The target is the mRNA interferase RelE/StbE from Nocardiopsaceae.

Target sequence: MTDQAYAVRFDAPAAKQVGKLDKPVQRRVLDKAHALAKDPRPPGCVQIKGAVDLWRVRVGDYRIVYTIRDGELLVLVLSVAHRGEVYRNL

Starting nanobody, numbered sequentially along the chain: EVQLVESGGGVVQPGGSLRLSCAASGFTISSYDMYWYRQAAGIERELIASISTSGTTDYVDSVKGRFTISRDNSENTMYLQMNSLRAEDTGLYYCTALLILREGGVLDLISYWGQGTLVTVSS

All structures and binding effects here are computed rather than measured, so they may be mistaken.

## Candidate 1: Leu107

The change p.Leu107Ile, in the binder's CDR3, is expected to help. Both residues pair their backbone with target Phe10 and rest against Phe10, Ala15 and Val18, so local contacts leave the gain unexplained. Around target His34, binder Tyr37 gains a contact and Ser111 a hydrogen bond, while Tyr35 loses contact. This candidate becomes the reference, the design on which further changes are made and judged.

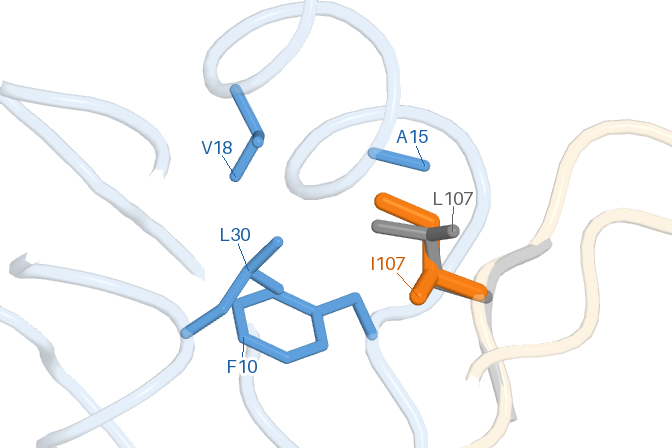
The change p.Leu107Ile, with the old side chain gray, the new one orange and target Phe10, Ala15, Val18 and Leu30 blue. In every panel, a dashed line is a polar contact in that particular model; the description keeps to bonds found in a majority of the models.

## Candidate 2: Leu98

With p.Leu98Val in CDR3, predicted affinity decreases. Valine still meets target His34, but binder Trp113 loses its hydrogen bond to that residue's backbone. The shorter side chain may support this cluster less well, and leucine stays.

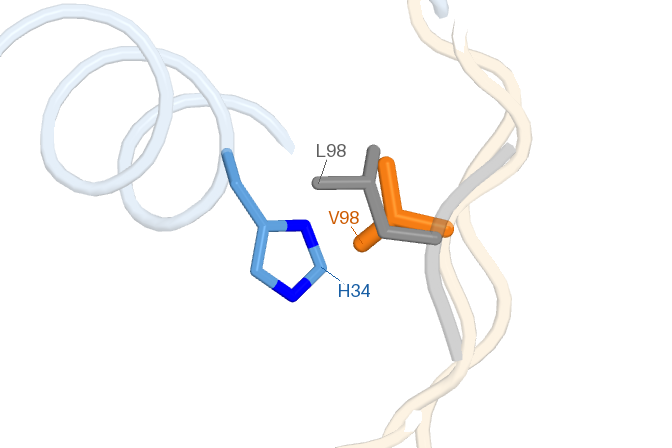
The change p.Leu98Val beside target His34.

## Candidate 3: Leu109

The CDR3 change p.Leu109Asn scores far below the reference. Leucine forms a backbone hydrogen bond with target Val8 and nestles among Val8, Phe10 and Ala33. The variant cannot be placed reliably, plausibly because a polar amide suits this hydrophobic patch poorly.

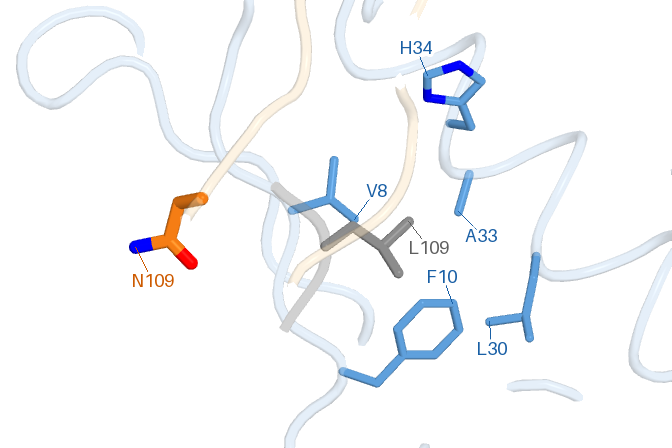
The change p.Leu109Asn overlaid on the reference pose, with target Val8, Phe10, Leu30, Ala33 and His34.

## Candidate 4: Val106

Predicted affinity is about the same after p.Val106Tyr in CDR3. Either side chain lies against target Arg9 and Asp11, so the ring seems to fit without adding anything. Valine is kept.

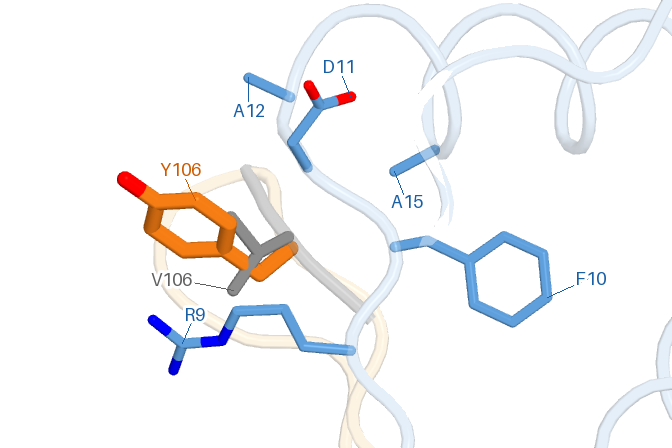
The change p.Val106Tyr near target Arg9, Phe10 and Asp11.

## Candidate 5: Leu98

In CDR3, p.Leu98Tyr is predicted to diminish binding sharply. Tyrosine keeps the contact with target His34 and adds a hydrogen bond to target Asp31, yet binder Trp113 again loses its bond to the His34 backbone. With both smaller and larger replacements faring worse, leucine's size and shape appear to matter.

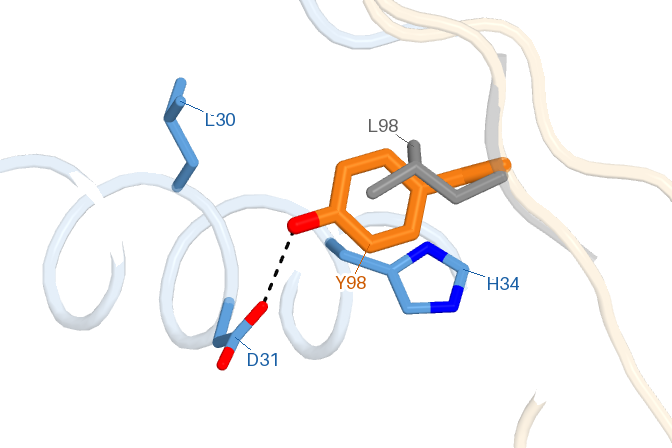
The change p.Leu98Tyr with target Leu30, Asp31 and His34.

## Candidate 6: Asp58

In CDR2, p.Asp58Arg is predicted to boost binding and joins the reference. Aspartate has no lasting target contact, whereas arginine lies against target Arg27. Their like charges are close, but the flat ends of arginines can stack, which may apply here. Binder Tyr37 gains hydrogen bonds to target His34 and the Asp31 backbone, and binder Tyr35 regains contact with His34, while binder Ser111 and Trp113 lose their bonds to it.

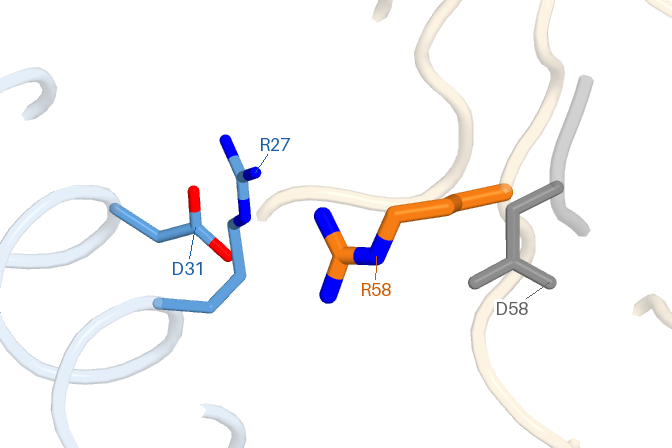
The change p.Asp58Arg near target Arg27 and Asp31.

## Candidate 7: Ile107

The CDR3 reversal p.Ile107Leu scores about level with the reference. Leucine keeps the backbone bond and packing with target Phe10 but loses target Ala15 and Val18, and binder Val106 leaves target Asp11. Isoleucine stays, though its earlier advantage seems to depend on the rest of the sequence.

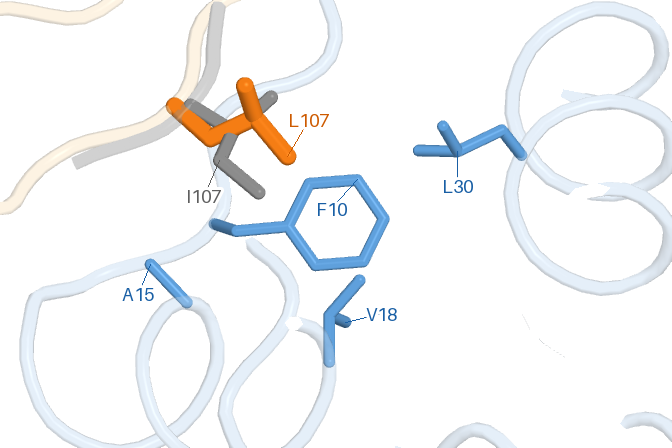
The change p.Ile107Leu among target Phe10, Ala15, Val18 and Leu30.

## Candidate 8: Ser111

The change p.Ser111Thr in CDR3 is expected to hurt. Here serine only grazes target Ala5, Tyr6, His34 and Ala37. Threonine presses against the last two, while binder Asp108 loses its packing with target Arg9. The extra methyl group may crowd the site.

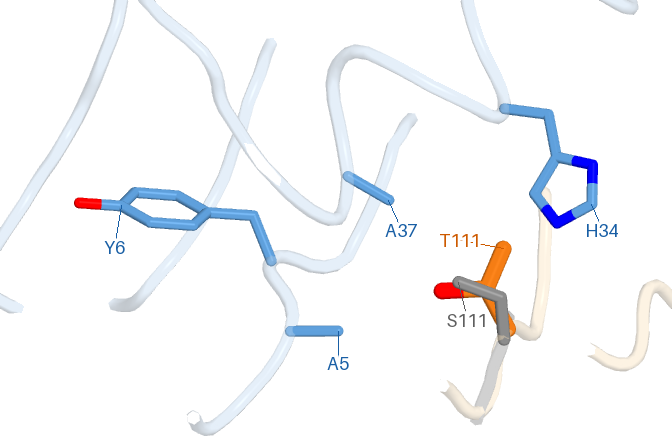
The change p.Ser111Thr with target Ala5, Tyr6, His34 and Ala37.

## Candidate 9: Gly105

With p.Gly105Phe in CDR3, predicted affinity decreases steeply. Glycine just brushes target Asp11, Ala12 and Ala15, and the variant yields no dependable model of the complex. The loop may need glycine's backbone freedom, or may lack room for a ring.

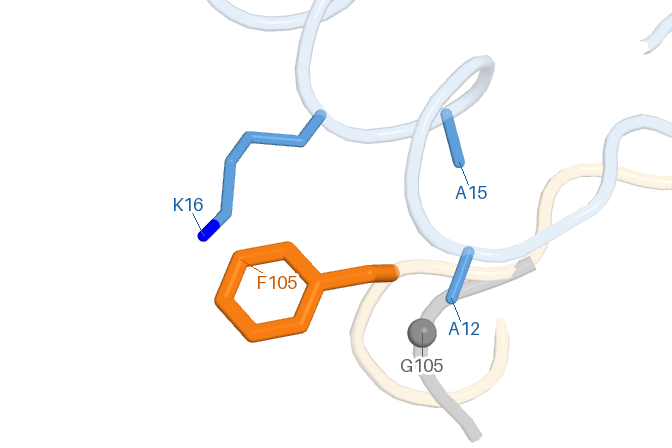
The change p.Gly105Phe near target Ala12, Ala15 and Lys16.

## Candidate 10: Arg58

The candidate carrying p.Arg58Gln in CDR2 scores below the reference. Glutamine gives up the contact with target Arg27, and binder Tyr37 loses its hydrogen bonds to target Asp31 and His34. This suggests that arginine offers more than the removal of aspartate's negative charge.

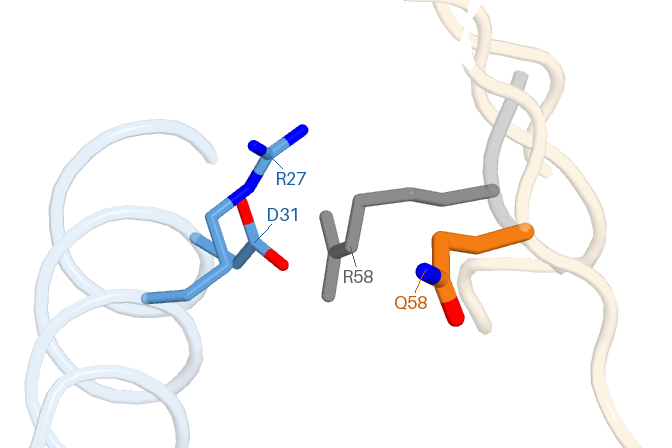
The change p.Arg58Gln with target Arg27 and Asp31.

## Candidate 11: Tyr35

With p.Tyr35Asn in CDR1, predicted affinity increases, and the change is carried forward. Tyrosine leans on target His34, which asparagine hardly reaches. Binder Ile100 now meets target Leu30, and binder Arg45 forms a salt bridge with target Asp39, although it also nears the like charge of target Lys38. Binder Tyr37 loses its bond to His34, and binder Asp108 its packing with target Arg9. Less bulk may let the surfaces settle together more favorably.

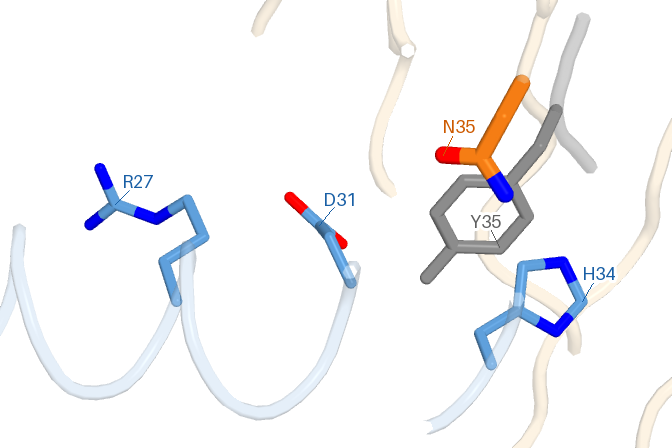
The change p.Tyr35Asn near target Arg27, Asp31 and His34.

## Candidate 12: Ser111

In CDR3, p.Ser111Gln is expected to hurt badly. In the current reference, serine hydrogen-bonds to target His34; with glutamine, the binder's placement is uncertain. Together with the threonine result, this points to a site with room for only a small side chain.

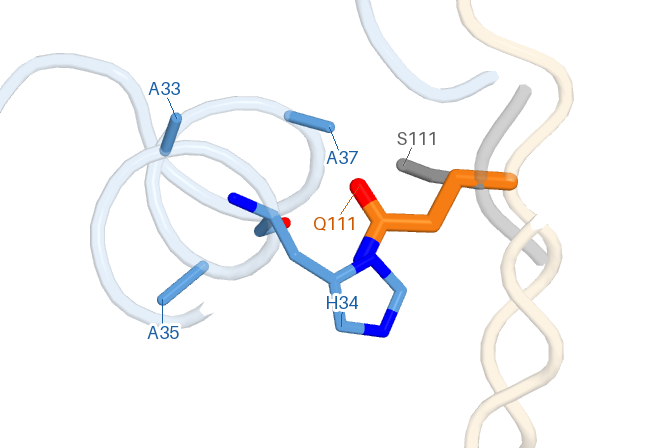
The change p.Ser111Gln overlaid on the reference pose, with target Ala33, His34, Ala35 and Ala37.

## Candidate 13: Thr96

The CDR3 change p.Thr96Val scores far below the reference. Valine has nearly threonine's shape and still touches target His34, but cannot hydrogen-bond to it, which implicates the missing hydroxyl. Binder Tyr37, Arg45 and Ile100 also lose their respective links to target Asp31, Asp39 and Leu30. New contacts elsewhere, including a bond from Tyr37 to His34, do not compensate.

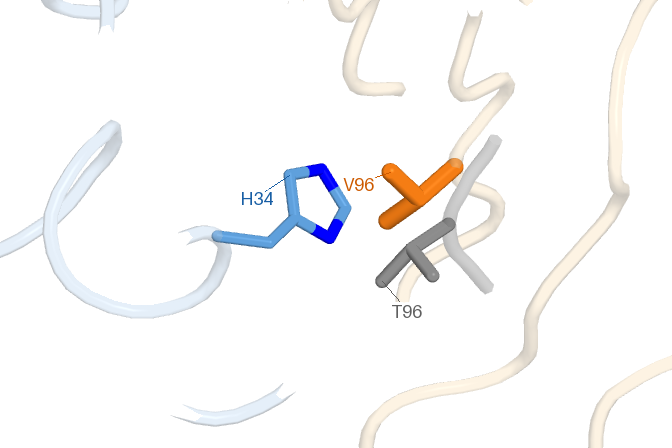
The change p.Thr96Val beside target His34.

## Candidate 14: Ala97

Next door in CDR3, p.Ala97Val is predicted to diminish binding greatly. Alanine scarcely reaches target His34, and valine has no stable target contact. The binder shifts, its Tyr37 losing hold of target Asp31 and His34, and its Glu44 losing a salt bridge to target Lys32. The effect is probably indirect, through added bulk within the nanobody.

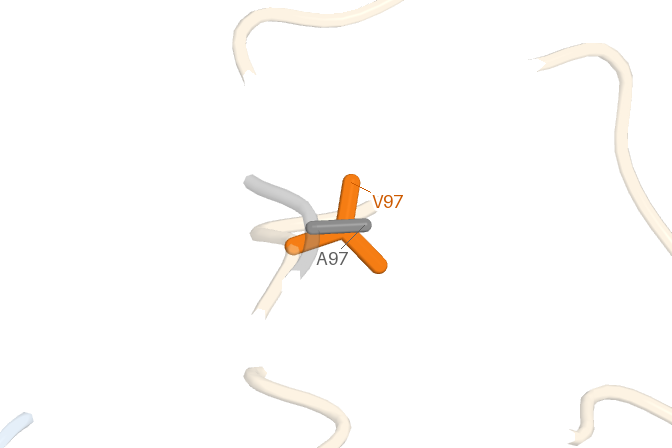
The change p.Ala97Val, with the old binder overlaid on the new pose.

## Candidate 15: Leu109

After p.Leu109Gln in CDR3, predicted affinity decreases dramatically. Leucine sits against target Val8, Phe10, Ala33 and His34, whereas glutamine gives no trustworthy pose. As with asparagine, the likely cause is a polar group on a largely nonpolar surface.

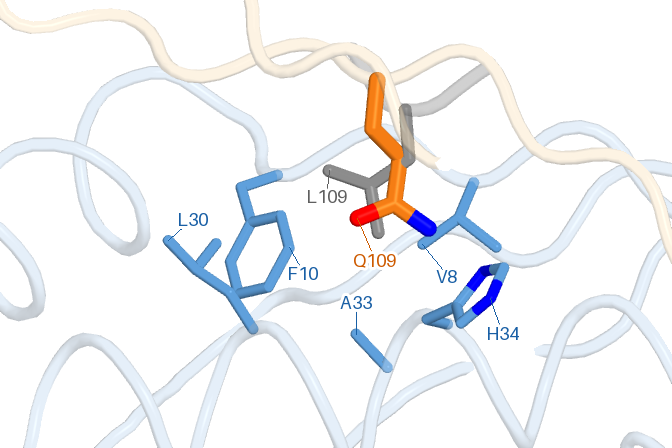
The change p.Leu109Gln overlaid on the reference pose, with target Val8, Phe10, Leu30, Ala33 and His34.

## Candidate 16: Ser54

The CDR2 change p.Ser54Gly is expected to make little difference. Neither residue engages the target consistently, which fits the neutral result. Serine remains.

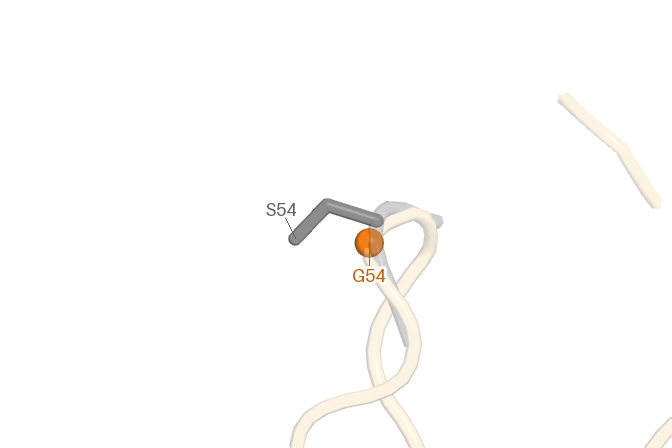
A close view of p.Ser54Gly, with no target residue near enough to draw.

## Candidate 17: Arg58

In CDR2, p.Arg58Tyr is predicted to diminish binding. Tyrosine also lies against target Arg27, without the like charge, and binder Ser50 gains a hydrogen bond to that residue, but binder Ile100 parts from target Leu30. Touching Arg27 is apparently not enough, and the contacts do not fully explain arginine's advantage.

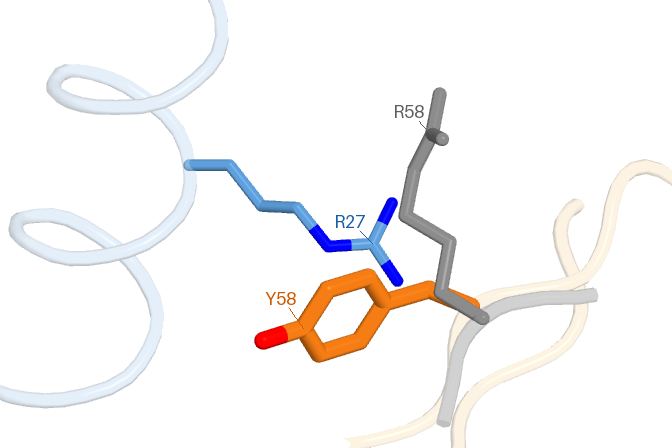
The change p.Arg58Tyr beside target Arg27.

## Candidate 18: Ile100

With p.Ile100Val in CDR3, the candidate scores about even with the reference. Both side chains reach target Leu30, so isoleucine's extra carbon seems dispensable. The reference keeps isoleucine.

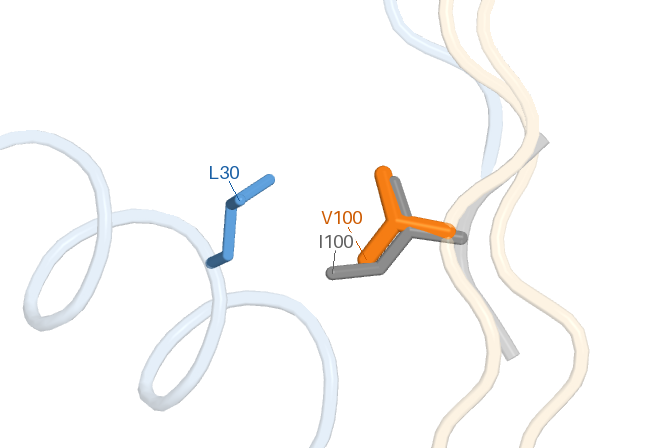
The change p.Ile100Val beside target Leu30.

## What the predictions favor

The best design is candidate 11, which carries p.Tyr35Asn/p.Asp58Arg/p.Leu107Ile and scores far above the starting nanobody.

Its sequence: EVQLVESGGGVVQPGGSLRLSCAASGFTISSYDMNWYRQAAGIERELIASISTSGTTRYVDSVKGRFTISRDNSENTMYLQMNSLRAEDTGLYYCTALLILREGGVIDLISYWGQGTLVTVSS

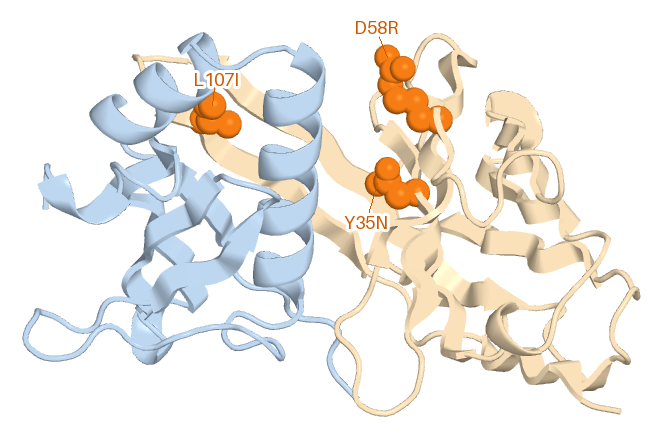
The whole final complex, with the target pale blue, the binder pale orange and the side chains from p.Tyr35Asn/p.Asp58Arg/p.Leu107Ile as orange spheres.

The predictions favor a CDR3 that pairs with the target strand from Val8 to Phe10 through the backbones of binder positions 107 and 109. Both carry hydrophobic side chains: isoleucine or leucine at 107, and leucine at 109. Between them, binder Asp108 forms a salt bridge with target Arg9.

On the target helix, His34 is the hub. Around it, the favored binder has threonine's hydroxyl at 96, leucine at 98, a small serine at 111, and asparagine rather than tyrosine at 35. Arginine is the best residue tried at 58, opposite target Arg27. Binder framework residues Tyr37, Glu44, Arg45 and Trp113 add hydrogen bonds and salt bridges, though no candidate tests them.

The models tolerate tyrosine at binder position 106, valine at 100 and glycine at 54, without gain. They argue against polar amides at 109, losing the hydroxyl at 96, resizing Leu98, and adding bulk at Ala97, Gly105 or Ser111.